# Mutating an antibody Fv against a GIY-YIG domain-containing protein

The starting design was an antibody Fv modelled against a GIY-YIG domain-containing protein from the Bacteroidota/Chlorobiota group. All structures and outcomes here are a structural model's predictions, plausible but never checked by experiment.

Target sequence: MPKLTSYSVYMLSNVHRSVFYVGVTSDLMRRIWQHKSGEGGKFTSSYKCHLLLYYEAYAHISRAIEREKNLKNWHREWKINLIKQENPEMKDLAADWYN

Starting design: VH: QVQLVQSGAEVKKPGSSVKVSCKASGGSSSALLWGWVRQAPGQGLEWVGSVLEFLGIINYARKFQGRVTITADKSSNIAYMELTSLRFEDTAVYYCARTEHSDGDVISPLRYFYFDVWGQGTTVTVSS VL: QSALTQPPSASGSPGQSVTISCTGTYNDPGSRFYVSWYQQHAGKVPKLMIFEVNKRPSGVPDRFSGSKSGNTASLTVSGLQAEDEADYYCSSRKGYSLKLVFGGGTKLTVL

Computed backbone of the complex, before any changes:
């Protein structure tokens, strides 16, 4: 299927919402599948960060990388506040992407 | 300024299939959402399905699942909706519609589900 | 059955204000309930009037405004004019899914 070229900055958590991960990707749907399958990398596999709580997309990779760096440095409370602006129940936004 | 031009009216028998096309011309070639909405005579608007181009995902309304196929060809800028096993109640005007991508950077997971450009509609009549 | 409930009709006199409601069954305690509104004159294609709750596309008069409270969105048409007589539909995402839903529509009559 056709796909708009974009670069996503995203946040994952474990089922308890106690551990957060920030990443950037050119293919959000594929990357989240990798994380959910345990093939996303050492950190998310070890801490079981498989729930997608937040994402943003950019047309330009440099802006996405800059945002990812900024969000990685944010305090946990700031990340939670950002997530809750659009996802107040902190639900897995990708829960039905792969049916 | 984008224009959506749809294929012409179709008269079909029950049990057959219809494939409606929608060509986008002018304006940006990028869309966030390219969808199909139908309206039976005297009835309201009903979402059939959409391609979410940001993710490359196609979604269908539950009642059409298994009978509808939506595709889009970015190189020709044409979208298609095919509806199979037609029934009398599928008689409707079928609109294609799009959410045009601006040069904005941030795409909220909950914000862009609206249609700002609409095609002229394609009347599909299912009769014996 | 629609997941968005609208009154089937509404009416007002020229110059007055009319508000059309759109209530979701998906409880949304905040910003996730993003609603758009469409106007459809008889025999015409729908036209986007409001998106993201309260934003107007270019060319839509500012007498059309949108708001929300909880899981209820409202379209307000102030300074009602004869050409505002049309069907109005709300639309949103269905919960946190990638699916859309339309309300059943409201026929606005200008008296």
């Amino acid at each position: 299927m056709p796909k708009l070229t974009s670069y996503s900055v995203y946040m994952l958590s474990n089922v308890h919402r106690s551990v957060f991960y920030v990443g950037v990707t050119s293919d959000l749907m594929r990357r989240i599948w990798q994380h959910k399958s345990g093939e996303g990398g050492k950190f998310t596999s070890s801490y079981k960060c498989h729930l997608l709580l937040y994402y943003e997309a950019y047309a330009h990779i440099s802006r996405a990388i800059e945002r990812e760096k900024n969000l990685k440095n944010w305090h946990r409370e700031w990340k939670i506040n950002l997530i809750k602006q659009e996802n107040p129940e902190m639900k897995d936004l990708a829960a039905d992407w792969y049916n | 300024q984008v224009q959506l031009v749809q294929s012409g009216a179709e008269v079909k028998k029950p049990g057959s299939s219809v494939k409606v096309s929608c060509k986008a011309s002018g304006g940006s070639s990028s869309a966030l959402l390219w969808g199909w909405v139908r309206q039976a005579p005297g009835q309201g608007l009903e979402w059939v399905g959409s391609v979410l181009e940001f993710l490359g995902i196609i979604n269908y309304a539950r009642k059409f699942q298994g009978r509808v196929t939506i595709t889009a060809d970015k190189s020709s800028n044409i979208a298609y909706m095919e509806l199979t096993s037609l029934r009398f109640e599928d008689t409707a005007v079928y609109y294609c519609a799009r959410t045009e991508h601006s040069d904005g950077d941030v795409i909220s997971p909950l914000r862009y589900f609206y249609f700002d450009v609409w095609g002229q509609g394609t009347t599909v009549t299912v009769s014996s | 059955q629609s997941a968005l409930t609208q009154p089937p009709s509404a009416s007002g006199s020229p110059g007055q204000s009319v508000t059309i409601s759109c209530t979701g069954t998906y409880n949304d305690p905040g910003s996730r309930f993003y609603v758009s509104w469409y106007q459809q004159h008889a025999g015409k294609v729908p036209k986007l009037m409001i998106f993201e709750v309260n934003k107007r596309p270019s060319g839509v008069p500012d007498r059309f405004s949108g708001s929300k409270s909880g899981n209820t969105a409202s379209l307000t048409v102030s300074g009602l004019q004869a050409e505002d007589e049309a069907d109005y539909y709300c639309s949103s995402r269905k919960g946190y899914s990638l699916k859309l839903v339309f309300g059943g529509g409201t026929k606005l009559t200008v008296l």

Numbering runs sequentially along each chain. In CDR-H2, heavy-chain F54, L55 and I57 covered a hydrophobic patch of target L28, M29, Y55, A57 and W97. CDR-H3 lay along the target's Y55–Y58 strand, with salt bridges from heavy-chain D105 to target R63 and heavy-chain R111 to target E86. The light chain met the target between E86 and K91.

## Round 1: heavy-chain S108E

Heavy-chain S108 only grazed target E86. With glutamate there, predicted affinity was much lower, and the mutation was dropped. No reliable pose emerged, possibly because the new carboxylate repelled E86.

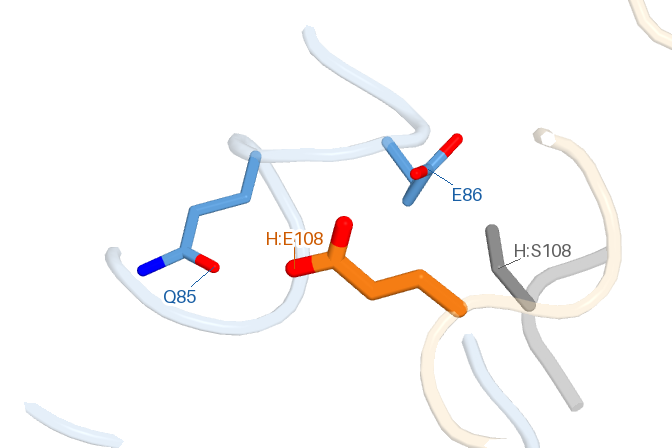
Heavy-chain S108E near target Q85 and E86, with the old side chain gray, the new one orange and target residues blue. Here and below, any dashes link polar atoms that lie close in one sampled model; the text counts only contacts that most of the models share.

## Round 2: heavy-chain I107W, light-chain S97A

Heavy-chain I107 rested on target A57, while light-chain S97 brushed target D96. The modelled interface deteriorated, so the starting design stayed. The placement became uncertain; tryptophan may have fitted poorly against the strand, though neither mutation was tested alone.

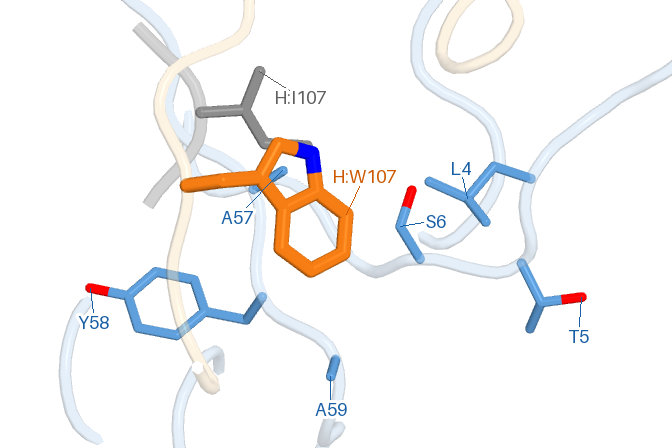
Heavy-chain I107W with target A57, Y58 and A59.

## Round 3: heavy-chain H101F, light-chain Y96D

Heavy-chain H101 had no consistent target contact, and light-chain Y96 lay against target N87 and K91. Predicted affinity was higher, making this the best design so far.

Heavy-chain F101 nestled against target L4, Y58 and A59. Light-chain D96 formed a salt bridge with target K91, although it also approached the like-charged E89. Heavy-chain E53, F54 and K74 gained contacts with target P2–L4, while heavy-chain D105 lost its bridge to target R63. Either the hydrophobic burial or the new charge pair could have supplied the gain.

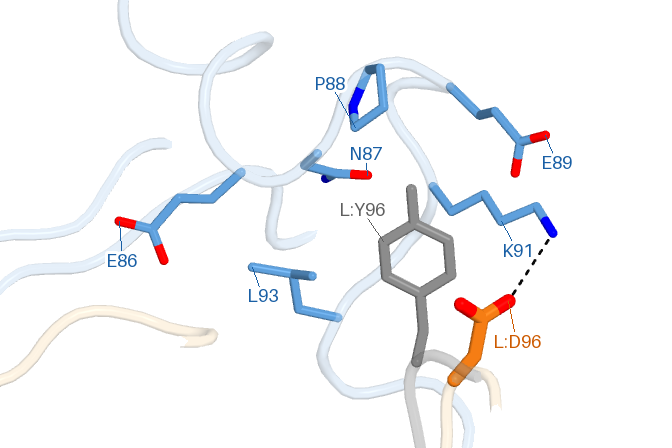
Light-chain Y96D with target N87, E89 and K91.

## Round 4: heavy-chain G56K/S102I

Heavy-chain G56 sat at the fringe of target M1 and P2, and heavy-chain S102 skimmed target A59. The modelled interface deteriorated sharply, and both mutations were discarded. The Fv found no dependable pose. Those faint contacts explained little, though replacing glycine can strain a turn.

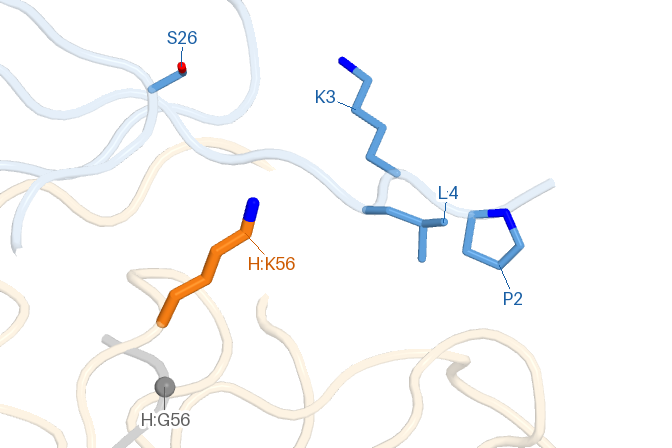
Heavy-chain G56K with target P2, K3 and L4.

## Round 5: heavy-chain P109F, light-chain R32Y

Heavy-chain P109 was tucked against target Y54, Y55 and L93. Light-chain R32 touched target P88 and paired with E89, close to the like-charged K91. This pair was rejected with far lower predicted affinity. The pose was unresolved, perhaps because a loop-stiffening proline and a salt bridge were removed together.

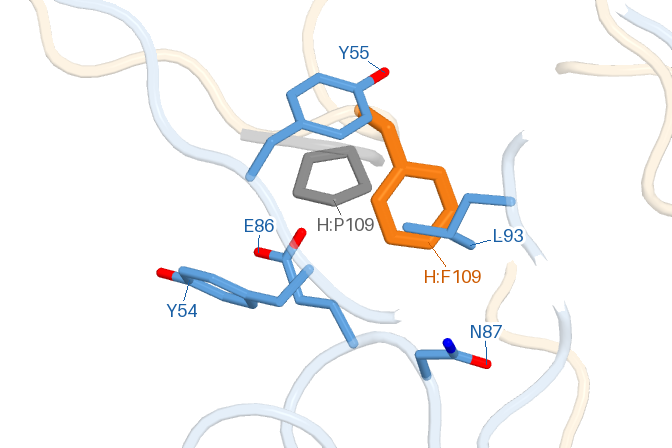
Heavy-chain P109F with target Y54, Y55 and L93.

## Round 6: heavy-chain I107F, light-chain R32W

Heavy-chain I107 contacted target A57 through both its side chain and a backbone hydrogen bond; light-chain R32 still met target P88 and E89. Predicted affinity came out much lower, and neither mutation was kept. No clear pose formed. A ring might have disturbed the backbone pairing, and tryptophan could not replace arginine's charge.

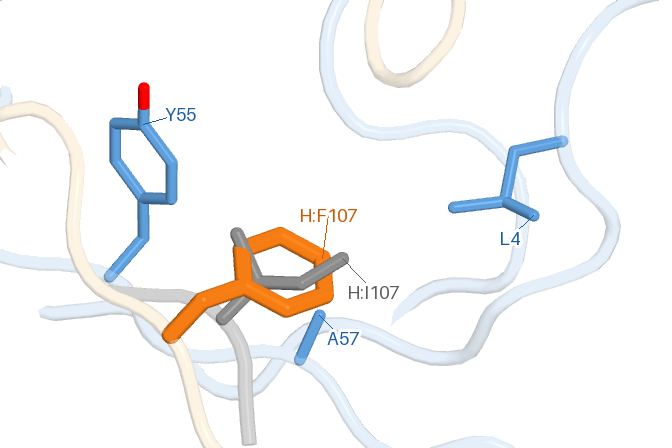
Heavy-chain I107F with target L4, Y55 and A57.

## Round 7: heavy-chain V51I/P109S

Heavy-chain V51 just reached target P2, while heavy-chain P109 sat against target Y54, Y55 and L93. The modelled interface deteriorated severely, leaving the round 3 design in place. Docking was uncertain. With both small and large replacements faring badly, proline's shape may have mattered, though each came with another mutation.

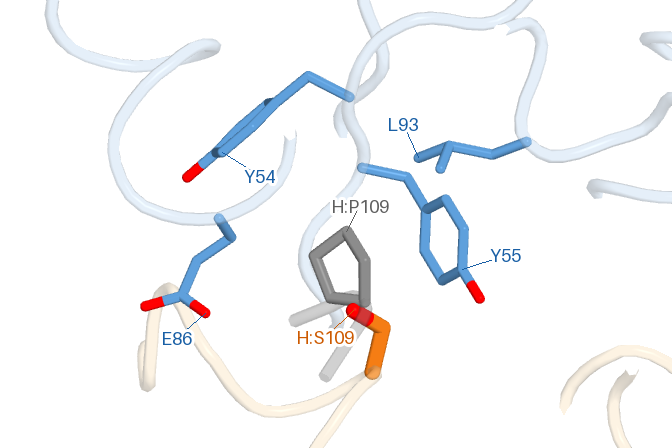
Heavy-chain P109S with target Y54, Y55 and L93.

## Round 8: heavy-chain L55I/D103W

Heavy-chain L55 leaned on target W97, and heavy-chain D103 on target H60. Much lower predicted affinity ruled the pair out. The complex had no settled arrangement; altered branching beside W97 or added bulk beside H60 could have been responsible.

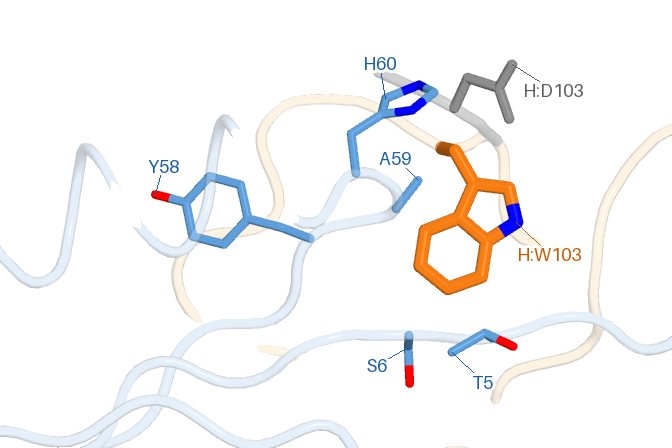
Heavy-chain D103W with target Y58, A59 and H60.

## Round 9: heavy-chain I57R

Heavy-chain I57 covered target M29 and W97. Predicted affinity was lower with arginine, which was not retained.

The arginine preserved both contacts and added hydrogen bonds to the backbone of target D96 and W97. However, heavy-chain F54 lost its packing with target L4, heavy-chain P109 left target Y54, and heavy-chain G104 lost a hydrogen bond to target R63. These shifts, or the cost of placing charge on a hydrophobic patch, may have outweighed the new bonds.

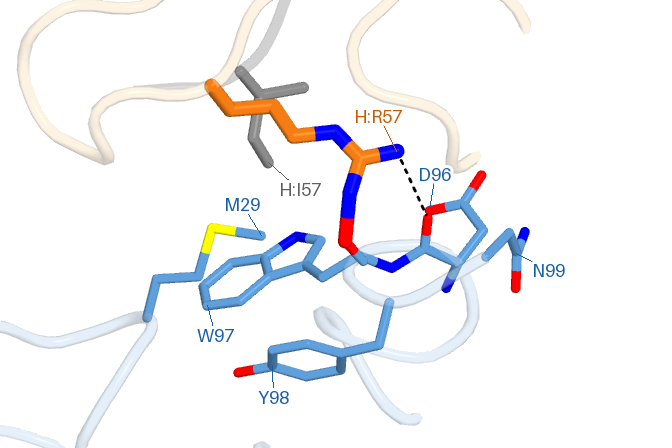
Heavy-chain I57R with target M29, D96 and W97.

## Round 10: heavy-chain S108Y

Heavy-chain S108 by now hydrogen-bonded to target E86. The modelled interface improved greatly with tyrosine, giving a new best design so far.

The ring lay against target E56. Target E86 lost its contacts with heavy-chain L110 but gained packing from heavy-chain P109 and a hydrogen bond from light-chain Y34. Light-chain D96 also no longer sat close to target E89. A large neutral side chain probably covered this acidic surface without the repulsion that glutamate would bring.

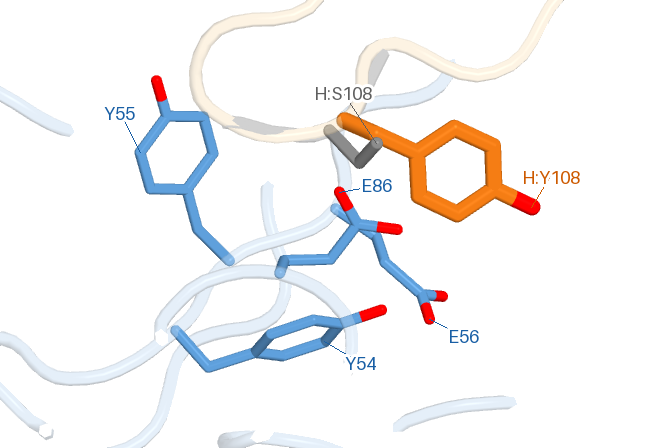
Heavy-chain S108Y with target Y55, E56 and E86.

## Round 11: heavy-chain V51S/L55A

Heavy-chain V51 now pressed against target M1, and heavy-chain L55 against target W97. Predicted affinity was far lower, so the round 10 design stood. No convincing pose remained, plausibly because both mutations stripped hydrophobic surface from CDR-H2.

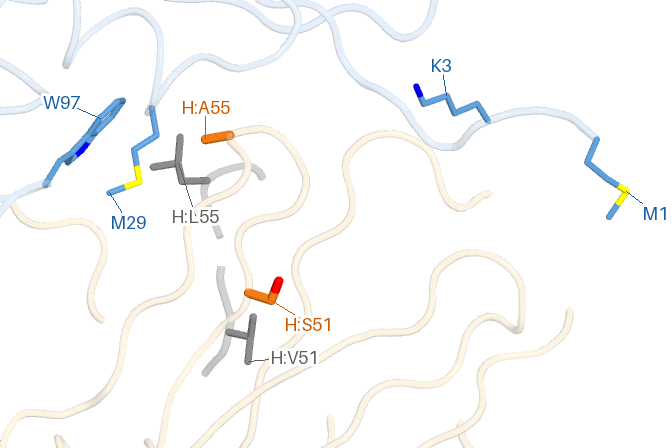
Heavy-chain V51S/L55A with target M1, M29 and W97.

## Round 12: heavy-chain L32Y/F54L

Heavy-chain L32 hardly reached target L4, whereas heavy-chain F54 sat among target L4, L28, Y55 and A57. The modelled interface deteriorated markedly, and the pair was set aside.

Heavy-chain Y32 made no lasting contact, and heavy-chain L54 held only target A57. Heavy-chain F101 also lost target A59. Leucine probably underfilled the space that the ring had occupied, although the tyrosine may have contributed.

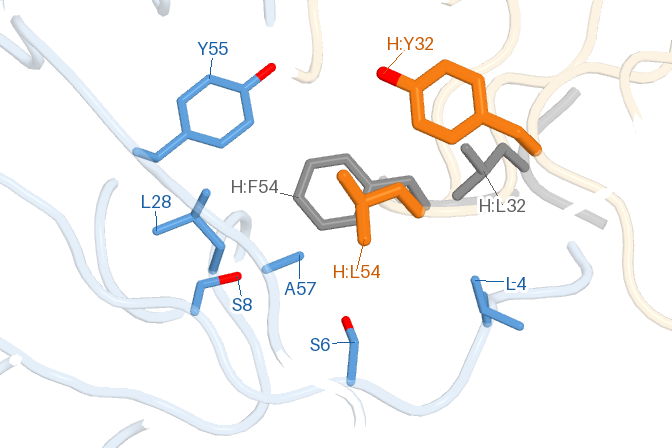
Heavy-chain L32Y/F54L with target L4, L28, Y55 and A57.

## Round 13: heavy-chain L55F, light-chain D96S

Heavy-chain L55 touched target W97, and light-chain D96 paired with target K91. The variant had much lower predicted affinity and went no further. Its pose was indeterminate. Serine could not form the salt bridge, and phenylalanine may have matched W97 less well than leucine.

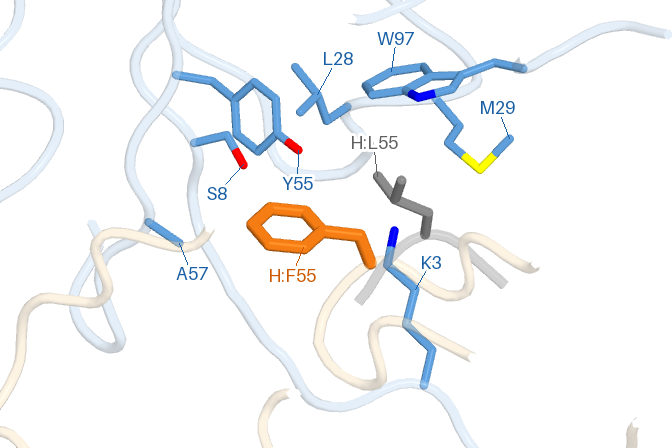
Heavy-chain L55F with target L28, M29 and W97.

## Round 14: heavy-chain I107V/L110V

Heavy-chain I107 retained its packing and backbone bond with target A57; heavy-chain L110 lightly touched target Y55, E86 and L93. The modelled interface deteriorated badly, and neither valine was adopted. No trustworthy pose appeared. Position 107 may have needed isoleucine's particular shape, but valine at 110 could equally have altered the loop.

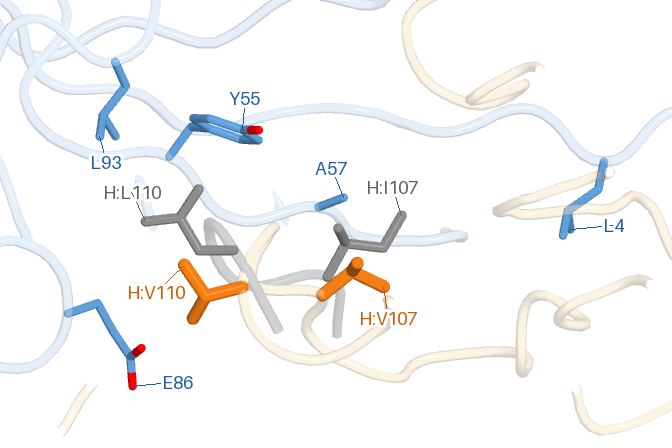
Heavy-chain I107V/L110V with target Y55, A57, E86 and L93.

## Round 15: heavy-chain L55G, light-chain S97R

Heavy-chain L55 rested on target W97, with light-chain S97 at the edge of target D96. Predicted affinity was again far lower, and the best design so far was unchanged. The Fv could not be placed reliably. Every replacement of heavy-chain L55 had fared badly, suggesting a specific fit, though none was made alone.

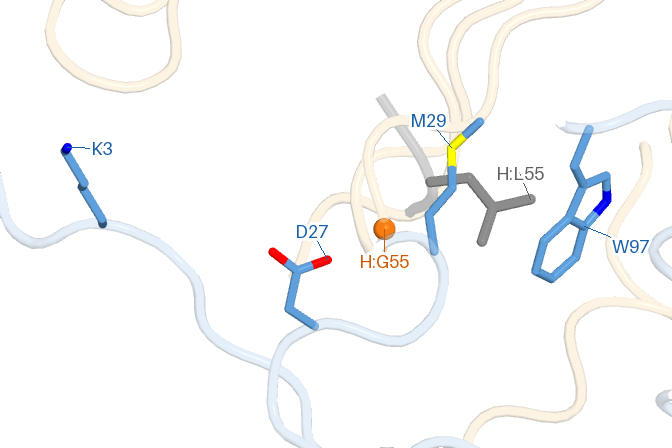
Heavy-chain L55G with target M29 and W97.

## Round 16: heavy-chain A31I, light-chain P29Y

Heavy-chain A31 grazed target L4, and light-chain P29 lay on target E89. The modelled interface deteriorated substantially, so both mutations were abandoned.

Neither new side chain engaged the target consistently. Heavy-chain V51 and I58 lost target M1, and heavy-chain E53 lost its backbone bond with target L4. The added bulk may have displaced the target's N-terminus.

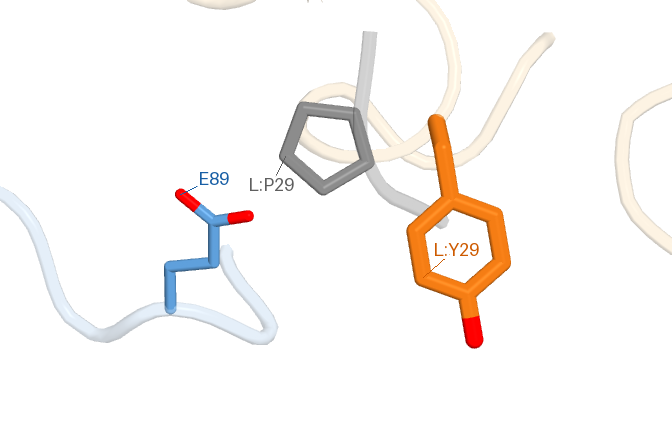
Light-chain P29Y with target E89.

## Round 17: heavy-chain E53W/L110S

Heavy-chain E53 shared a backbone hydrogen bond with target L4, and heavy-chain L110 only skimmed target Y55, E86 and L93. Predicted affinity was higher, and both mutations were carried forward.

Heavy-chain W53 kept the backbone bond and packed against target P2. Heavy-chain S110 hydrogen-bonded to target E86 through both backbone and side chain, and heavy-chain R111 gained packing there. Aromatic packing on proline and a polar partner for glutamate were both plausible benefits, but their shares could not be separated.

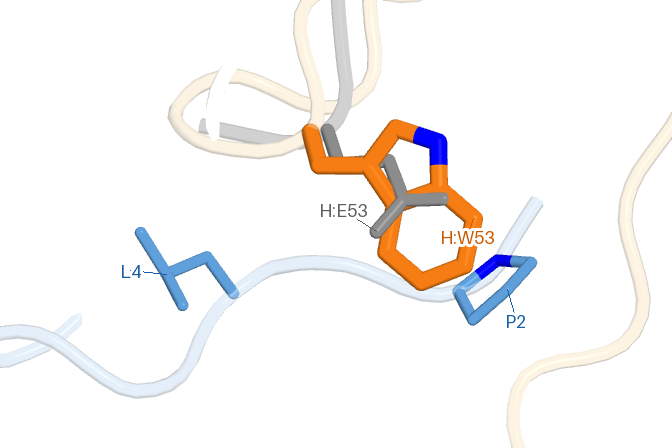
Heavy-chain E53W with target P2 and L4.

## The resulting design

The round 17 design was the best overall, carrying heavy-chain E53W/H101F/S108Y/L110S and light-chain Y96D. Its interface was modelled with confidence, and its predicted affinity was far higher than at the start.

Final design: VH: QVQLVQSGAEVKKPGSSVKVSCKASGGSSSALLWGWVRQAPGQGLEWVGSVLWFLGIINYARKFQGRVTITADKSSNIAYMELTSLRFEDTAVYYCARTEFSDGDVIYPSRYFYFDVWGQGTTVTVSS VL: QSALTQPPSASGSPGQSVTISCTGTYNDPGSRFYVSWYQQHAGKVPKLMIFEVNKRPSGVPDRFSGSKSGNTASLTVSGLQAEDEADYYCSSRKGDSLKLVFGGGTKLTVL

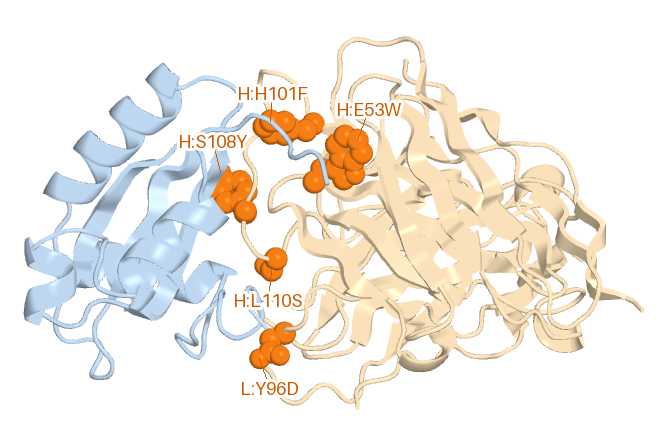
The whole final complex, with the target pale blue, the binder pale orange and side chains that differ from the start as orange spheres.

## What this target wants from a binder

The predictions favored hydrophobic coverage by CDR-H2: heavy-chain F54 against target L28, Y55 and A57, and heavy-chain L55 and I57 against target M29 and W97. Aromatics at heavy-chain 53 and 101, each introduced in a pair, covered target P2 and the L4/Y58/A59 patch, respectively.

Along the target strand, they favored keeping heavy-chain I107 and P109, with tyrosine at 108 against target E56, the only gain traced to a single mutation. Target E86 suited hydrogen-bonding and positive partners in heavy-chain S110, heavy-chain R111 and light-chain Y34, while target K91 paired with light-chain D96.

They disfavored glutamate at heavy-chain 108 and arginine at heavy-chain 57. On the less certain evidence of paired mutations, they also argued against reshaping heavy-chain F54, L55, I107 or P109, and against aromatics at light-chain 29 or 32.